# Substitutions in a nanobody against a DUF721 domain-containing protein

The target was a DUF721 domain-containing protein from Actinomycetota.

Target sequence: MNREPEKINPNNNSLGINFKNSKKIENYITNSHYKWAEDVVAGPVLGDTLVVYVDNSRVKKIVQLDEQNLLINIEKNTKISLKNIDIQISNLKQ

Starting nanobody, numbered sequentially: QVQLQESGGGLVQAGGSLRLSCAASGSTSNILVMGWYRQAPGKEREFVAGILRQGFTNYADSVKGRFTISRDNDTVYLQMNSLKPEDTAVYYCAALVPRRLSLYDGYQYWGQGTQVTVSS

Structure prediction before any mutation:
């Protein structure tokens, strides 16, 4: 019934994902001095929400404690204003 | 594989409302974003609205305030109010499934489309 799926291409099939901003924020987090930075995967930016993937609830709580600081520092370092961080638990090695 | 099944399209007078539905089936647990595109004759497909599993949304500027996307598990709805002739298009449901949580790797699945026609 459905059309053949298409390989994701930032120029064609974004579903509202801002790939440019997603990459900037990924780079910021990867190079940041947050102790948890190596324990997460920065996901996409959809509108004013950043998705962050974590492996378990312990890491989720650690990132949650830094959420306001992270939003401020993202804006300071990338000029991207976000309102929310959506922290999702997922198997990062899938 | 993900399969998307759309419904709810039709003919409506300007100023009216329609509600589109899209049911996802198959391997749906890895869907990151579901949403809608539209394509008018002779134009490129354009983004309309997207929704994350947790309910966070984003809209194209042209539909903000008139359209509302919502999600109930693997079914997504588009409530279209204050419809204009310029909203006439085939509306396509889409689902984005990243590979291994990679931002730039994976597939976008498409429905077959449902026609929305808004008459003056």

All structures and binding changes came from computational prediction, not measurement.

1. Tyr109Asn replaced a binder CDR3 residue that lay against target Pro5. Predicted binding was essentially unchanged, and the starting nanobody remained the parent sequence. Asparagine still reached Pro5, suggesting that this contact needed no ring.

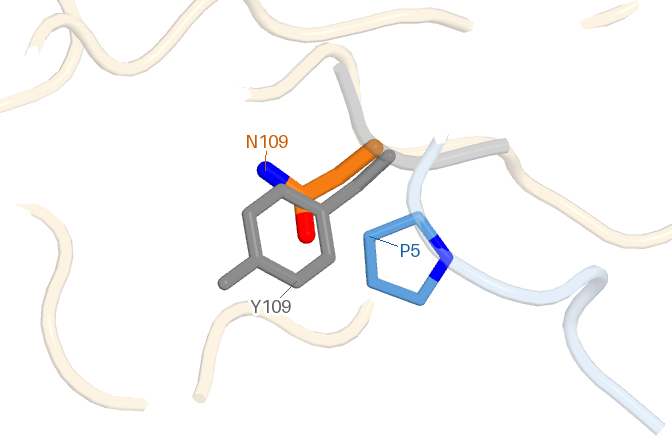
Tyr109Asn beside target Pro5, with the old side chain gray, the new one orange and target residues blue. Here and below, any dashes link polar atoms that lie close in one sampled model; the description keeps to bonds found in a majority of the models.

2. Asn58His altered a CDR2 residue touching target Leu46 and Gly47. The modelled interface improved, and this variant became the parent sequence. Histidine kept both contacts and added target Gly16, probably because its ring covered more of this surface.

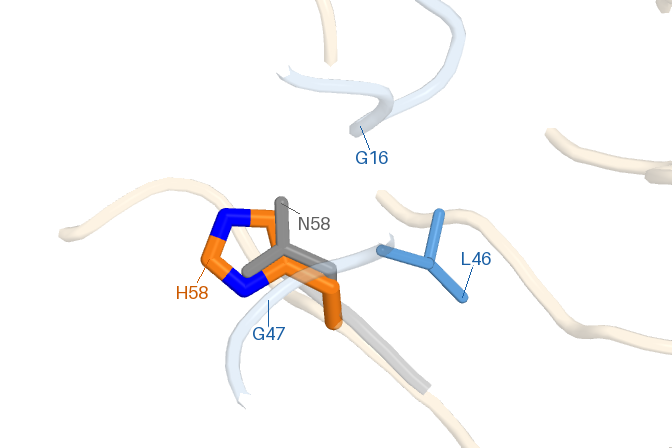
Asn58His with target Gly16, Leu46 and Gly47.

3. Phe56Asp, Ala94Ile and Leu96Phe were combined. On the target, Phe56 had touched Thr49, Asn84 and Asp86; Ala94, Leu15; and Leu96, Ile8 and Ile17. The predicted loss was large. The complex could not be modelled reliably, so repulsion from Asp86 and crowding near Leu15 remained conjectures.

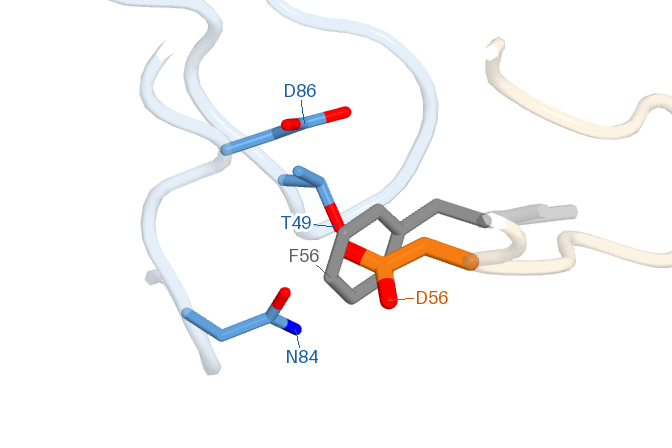
Phe56Asp with target Thr49, Asn84 and Asp86.

4. Leu52Asn changed a CDR2 side chain resting on target Leu46 and Val51. The variant was predicted to bind more weakly. Asparagine retained only Leu46, and its polar amide probably suited this hydrophobic patch poorly.

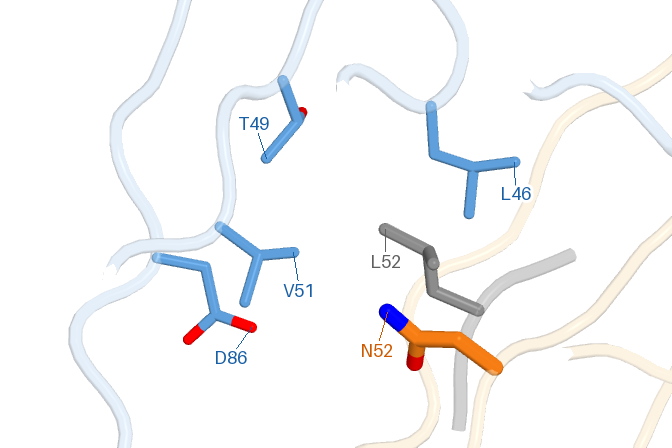
Leu52Asn with target Leu46, Thr49, Val51 and Asp86.

5. Thr57Gly, Leu101Asp and Tyr104Phe came together. Thr57 had grazed target Leu46, Leu101 had touched target Tyr53, Ser90 and Leu92, and Tyr104 had met target Pro10, Phe19 and Lys23. The modelled interface deteriorated. Gly57 and Asp101 made no stable contacts, and binder Phe56 lost its packing. Phe104 stayed packed but lost a hydrogen bond to the Lys23 backbone. A looser CDR2 or an ill-placed carboxylate could have been responsible.

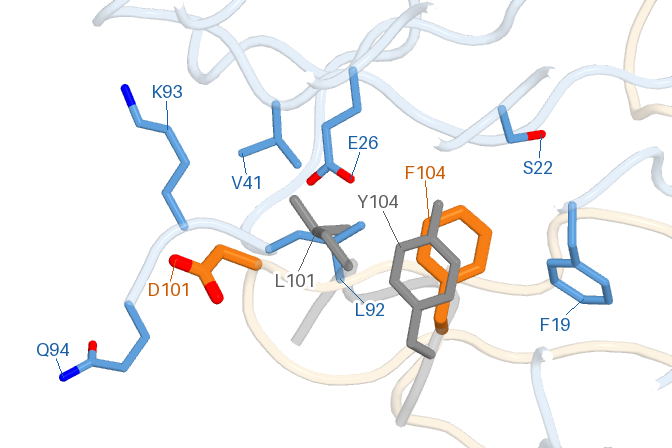
Tyr104Phe and Leu101Asp with target Phe19, Ser22, Val41 and Leu92.

6. Leu32Tyr, Leu96Ser and Gln108His spanned CDR1 and CDR3. On the target, Leu32 had touched Pro44; Leu96, Ile8 and Ile17; and Gln108, Leu15 and the Glu6 backbone. Predicted binding fell sharply. Tyr32 and His108 added contacts, but Ser96 only brushed Leu15, so lost hydrophobic packing may have outweighed the additions.

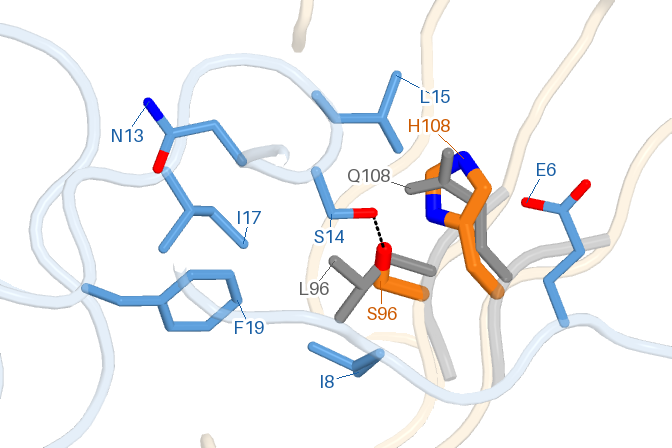
Gln108His and Leu96Ser with target Glu6, Ile8, Ser14, Leu15 and Ile17.

7. Gln54Leu replaced a CDR2 residue lying against target Asp86. The prediction hardly moved, and the substitution was not kept. Leucine also contacted Asp86, suggesting that a nonpolar side chain of similar size could serve.

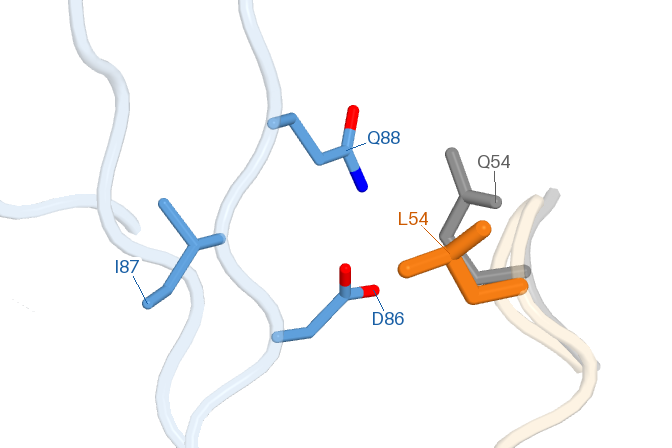
Gln54Leu with target Asp86, Ile87 and Gln88.

8. Leu52Tyr, Leu96Trp and Tyr109Trp introduced larger side chains. On the target, Leu52 had touched Leu46 and Val51; Leu96, Ile8 and Ile17; and Tyr109, Pro5. A large predicted loss followed, with no dependable binding arrangement. The rings may have overfilled the leucine sites, though no contacts were available to show this.

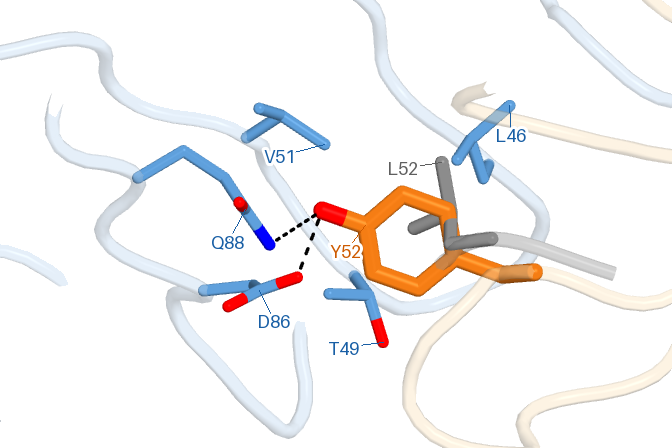
Leu52Tyr with target Leu46, Thr49, Val51 and Asp86.

9. Tyr109Phe removed the hydroxyl from the ring touching target Pro5. Predicted binding stayed level, leaving the parent sequence unchanged. The Pro5 contact persisted, again suggesting a tolerant position.

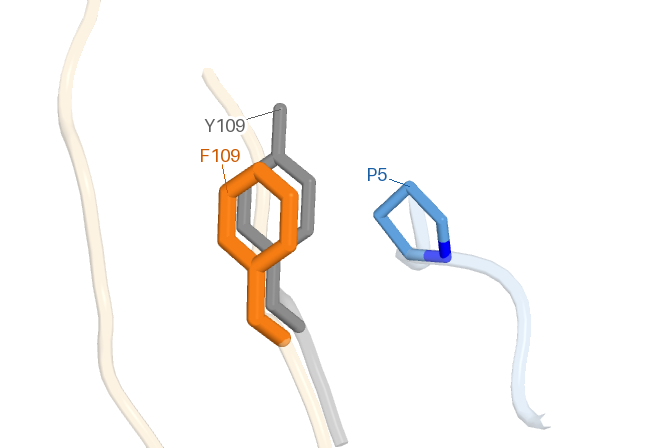
Tyr109Phe with target Pro5.

10. Leu103Phe enlarged a CDR3 residue contacting target Ile17, Phe19, Gly43 and Pro44. The variant was predicted to bind more tightly and was carried forward. Phenylalanine exchanged Ile17 for target Ser22, while binder Tyr104 gained a hydrogen bond to target Glu26. The ring probably better filled the space between the target helix and the Gly43–Pro44 strand.

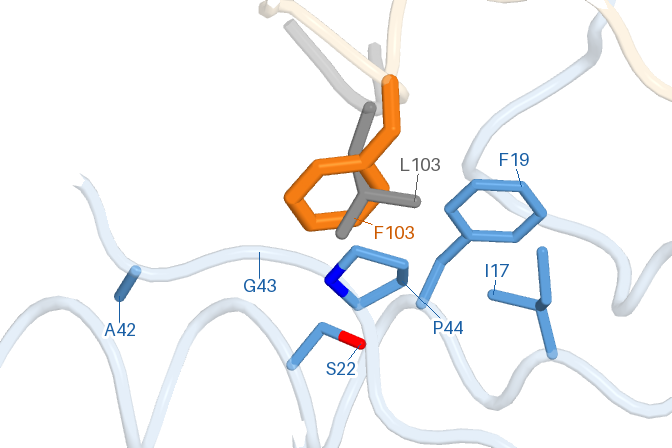
Leu103Phe with target Ile17, Phe19, Ser22, Gly43 and Pro44.

11. Tyr107Asp replaced a CDR3 ring lying along target Pro5, Glu6 and Lys7. The substitution was predicted to be roughly neutral and was not adopted. Only the Pro5 contact survived, so the ring's other contacts apparently contributed little.

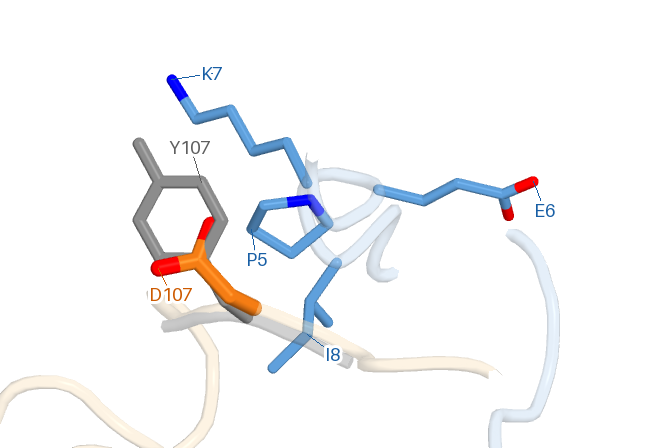
Tyr107Asp with target Pro5, Glu6, Lys7 and Ile8.

12. Gln54Gly removed a side chain that, in this parent sequence, hydrogen-bonded to target Asp86 and the Ile87 backbone. The result was a predicted loss. Glycine only skimmed target Gln88, and binder Leu32 and Val33 also lost contacts. Since leucine had been tolerated, reduced bulk or added flexibility seemed likelier causes than the missing hydrogen bonds.

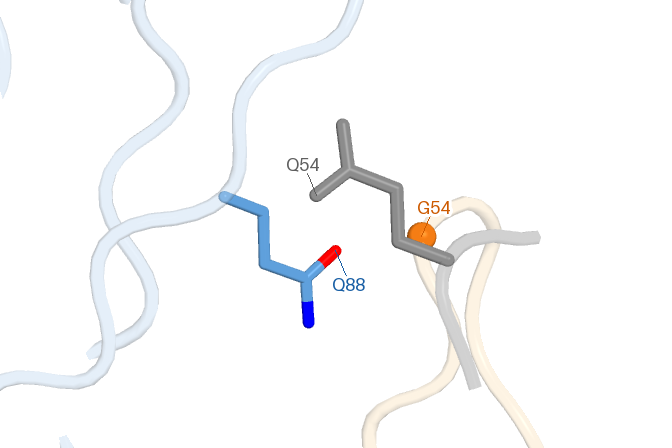
Gln54Gly with target Gln88, the old binder superimposed on the new pose.

13. Val33Thr, Gly106Leu and Gln108Glu were combined. Val33, in CDR1, had touched target Leu15 and Ile17. Gly106 and Gln108 had paired backbone to backbone with target Ile8 and Glu6, respectively, and Gln108 had also touched Leu15. The modelled interface improved, and all three entered the parent sequence. Both backbone bonds persisted and Leu106 added packing against Ile8, while Thr33 lost Ile17 and Glu108 lost Leu15. The added packing was a plausible cause, but no variant isolated it.

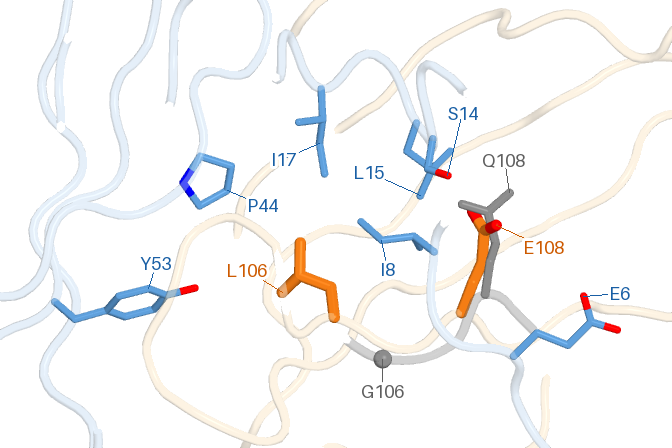
Gln108Glu and Gly106Leu with target Glu6, Ile8 and Leu15.

14. Leu52Val, Leu101Ile and Tyr109Arg came next. On the target, Leu52 had touched Leu46, Thr49, Val51 and Asp86; Leu101, Val41, Tyr53, Ser90 and Leu92; and Tyr109, Pro5. Binding was predicted to be much weaker. Val52 lost Thr49 and Val51, and Ile101 reached only target Leu92 and Lys93, although Arg109 added a hydrogen bond to the target Arg3 backbone. The beta-branched side chains perhaps lacked leucine's reach.

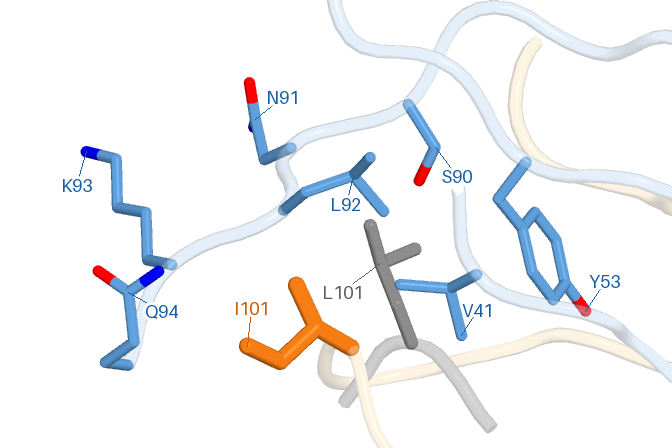
Leu101Ile with target Val41, Tyr53, Ser90, Leu92 and Lys93.

15. Arg100Gln, Phe103Ser and Asp105Gln all lay in CDR3. Arg100 had touched target Gln94, Phe103 had bridged the target helix and Gly43–Pro44, and Asp105 had formed a salt bridge with target Lys7. The modelled interface deteriorated. Gln100 made only glancing contacts, Ser103 held none consistently, and Gln105 hydrogen-bonded to Lys7. Losing the ring probably mattered, though the effects were not separated.

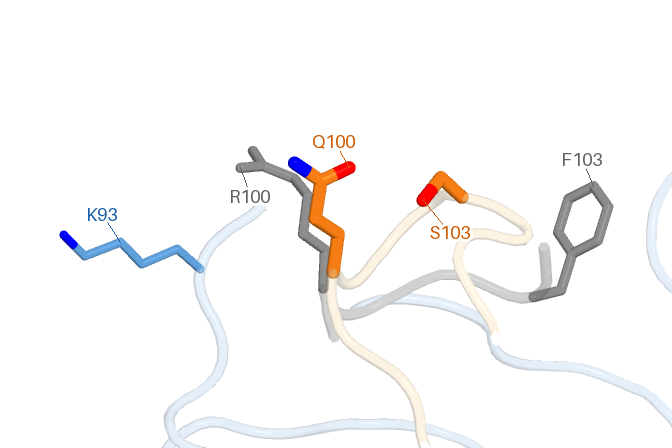
Phe103Ser and Arg100Gln with target Lys93, the old binder superimposed on the new pose.

16. Arg53Gly removed a CDR2 side chain hydrogen-bonded to target Gln88. Predicted affinity dropped steeply. Glycine merely grazed target Asp86 and Gln88. The contacts alone did not explain so large a loss; arginine may also have supported the loop's shape.

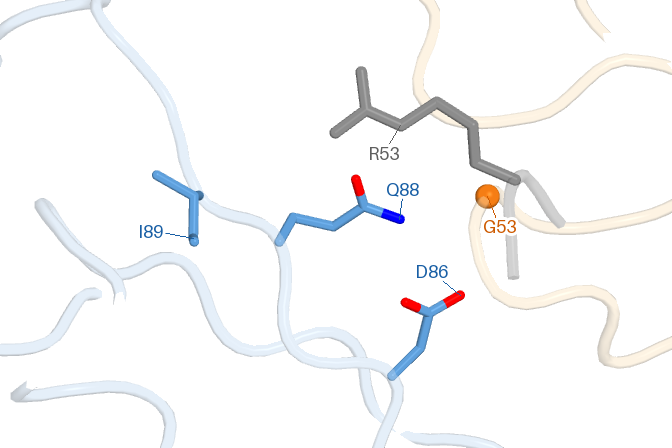
Arg53Gly with target Asp86, Gln88 and Ile89.

17. Phe56Thr replaced the CDR2 ring covering target Thr49, Asn84 and Asp86. The modelled interface deteriorated severely. Threonine touched target Leu46 and hydrogen-bonded to Asp86, but the nanobody shifted, and its Leu32, Leu52 and Gln54 lost contacts. The ring had probably helped seat the binder on the target strands.

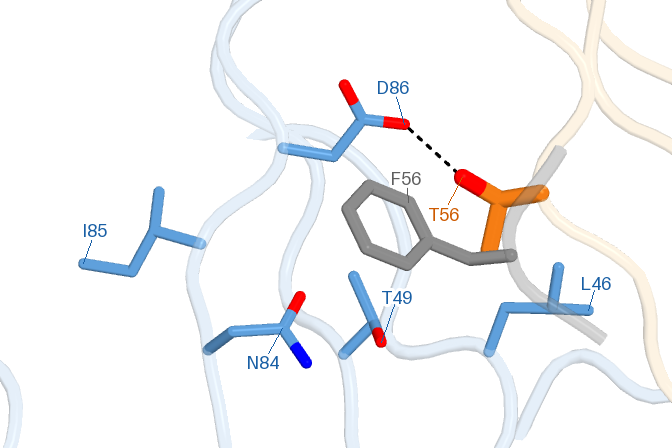
Phe56Thr with target Leu46, Thr49, Asn84 and Asp86.

18. Leu52His, His58Leu and Leu96Val were combined. On the target, Leu52 had touched Leu46, Thr49, Val51 and Asp86; His58, Leu46, Gly47 and the Leu15 backbone; and Leu96, Leu15 and Ile17. The variant was predicted to bind far more weakly. His52 hydrogen-bonded to Asp86 but lost Thr49 and Val51, while Leu58 lost Leu46 and the hydrogen bond to Leu15. Val96 kept its contacts, making the CDR2 substitutions the likelier cause.

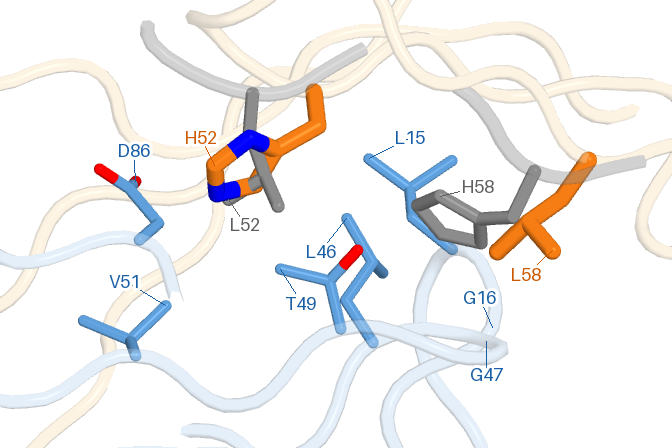
Leu52His and His58Leu with target Leu15, Leu46, Val51 and Asp86.

19. Arg99Tyr, Leu101Arg and Tyr107Val changed CDR3. Arg99 had brushed target Pro5 and Leu92, Leu101 had touched target Val41, Tyr53, Ser90 and Leu92, and Tyr107 had lain along target Pro5 to Lys7. A predicted gain followed, and all three were kept. Arg101 preserved leucine's contacts, adding a salt bridge to target Asp55 and hydrogen bonds to the target backbone at Leu92 and Lys93. Tyr99 met Lys7, which lost its salt bridge to binder Asp105, and Val107 retained only Pro5. Arginine's reach and charge offered a likely explanation, although it was never tested alone.

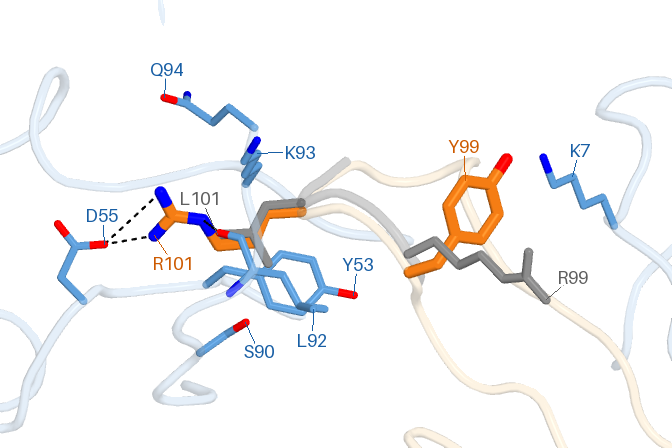
Leu101Arg and Arg99Tyr with target Lys7, Tyr53, Asp55, Leu92 and Lys93.

The best design carried Val33Thr, Asn58His, Arg99Tyr, Leu101Arg, Leu103Phe, Gly106Leu, Tyr107Val and Gln108Glu. Its interface was modelled with confidence, and it was predicted to bind far more tightly than the starting nanobody.

Final sequence: QVQLQESGGGLVQAGGSLRLSCAASGSTSNILTMGWYRQAPGKEREFVAGILRQGFTHYADSVKGRFTISRDNDTVYLQMNSLKPEDTAVYYCAALVPYRRSFYDLVEYWGQGTQVTVSS

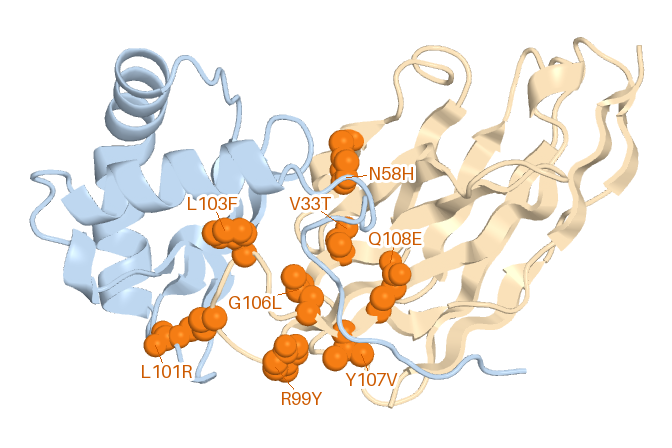
The final complex, with the target pale blue, the binder pale orange and side chains differing from the start as orange spheres.

Against the target's strands, the predictions favored a CDR2 with leucine at 52, arginine at 53, glutamine or leucine at 54, phenylalanine at 56 and histidine at 58. In CDR3, they favored phenylalanine at 103 against the target helix. Evidence from combined substitutions also supported leucine at 96 near target Leu15 and Ile17, arginine at 101 near target Asp55, and leucine at 106 on target Ile8, with the backbone pairing of binder positions 106 and 108 preserved. Binder positions 107 and 109 tolerated the single substitutions tried.

The predictions argued against glycine at binder positions 53 or 54, small polar residues at 56, and every replacement tried at 52. Less directly, they disfavored serine or aromatic rings at 96, aspartate or isoleucine at 101, and serine at 103. New hydrogen bonds did not rescue variants that gave up the packing of binder Leu52 or Phe56.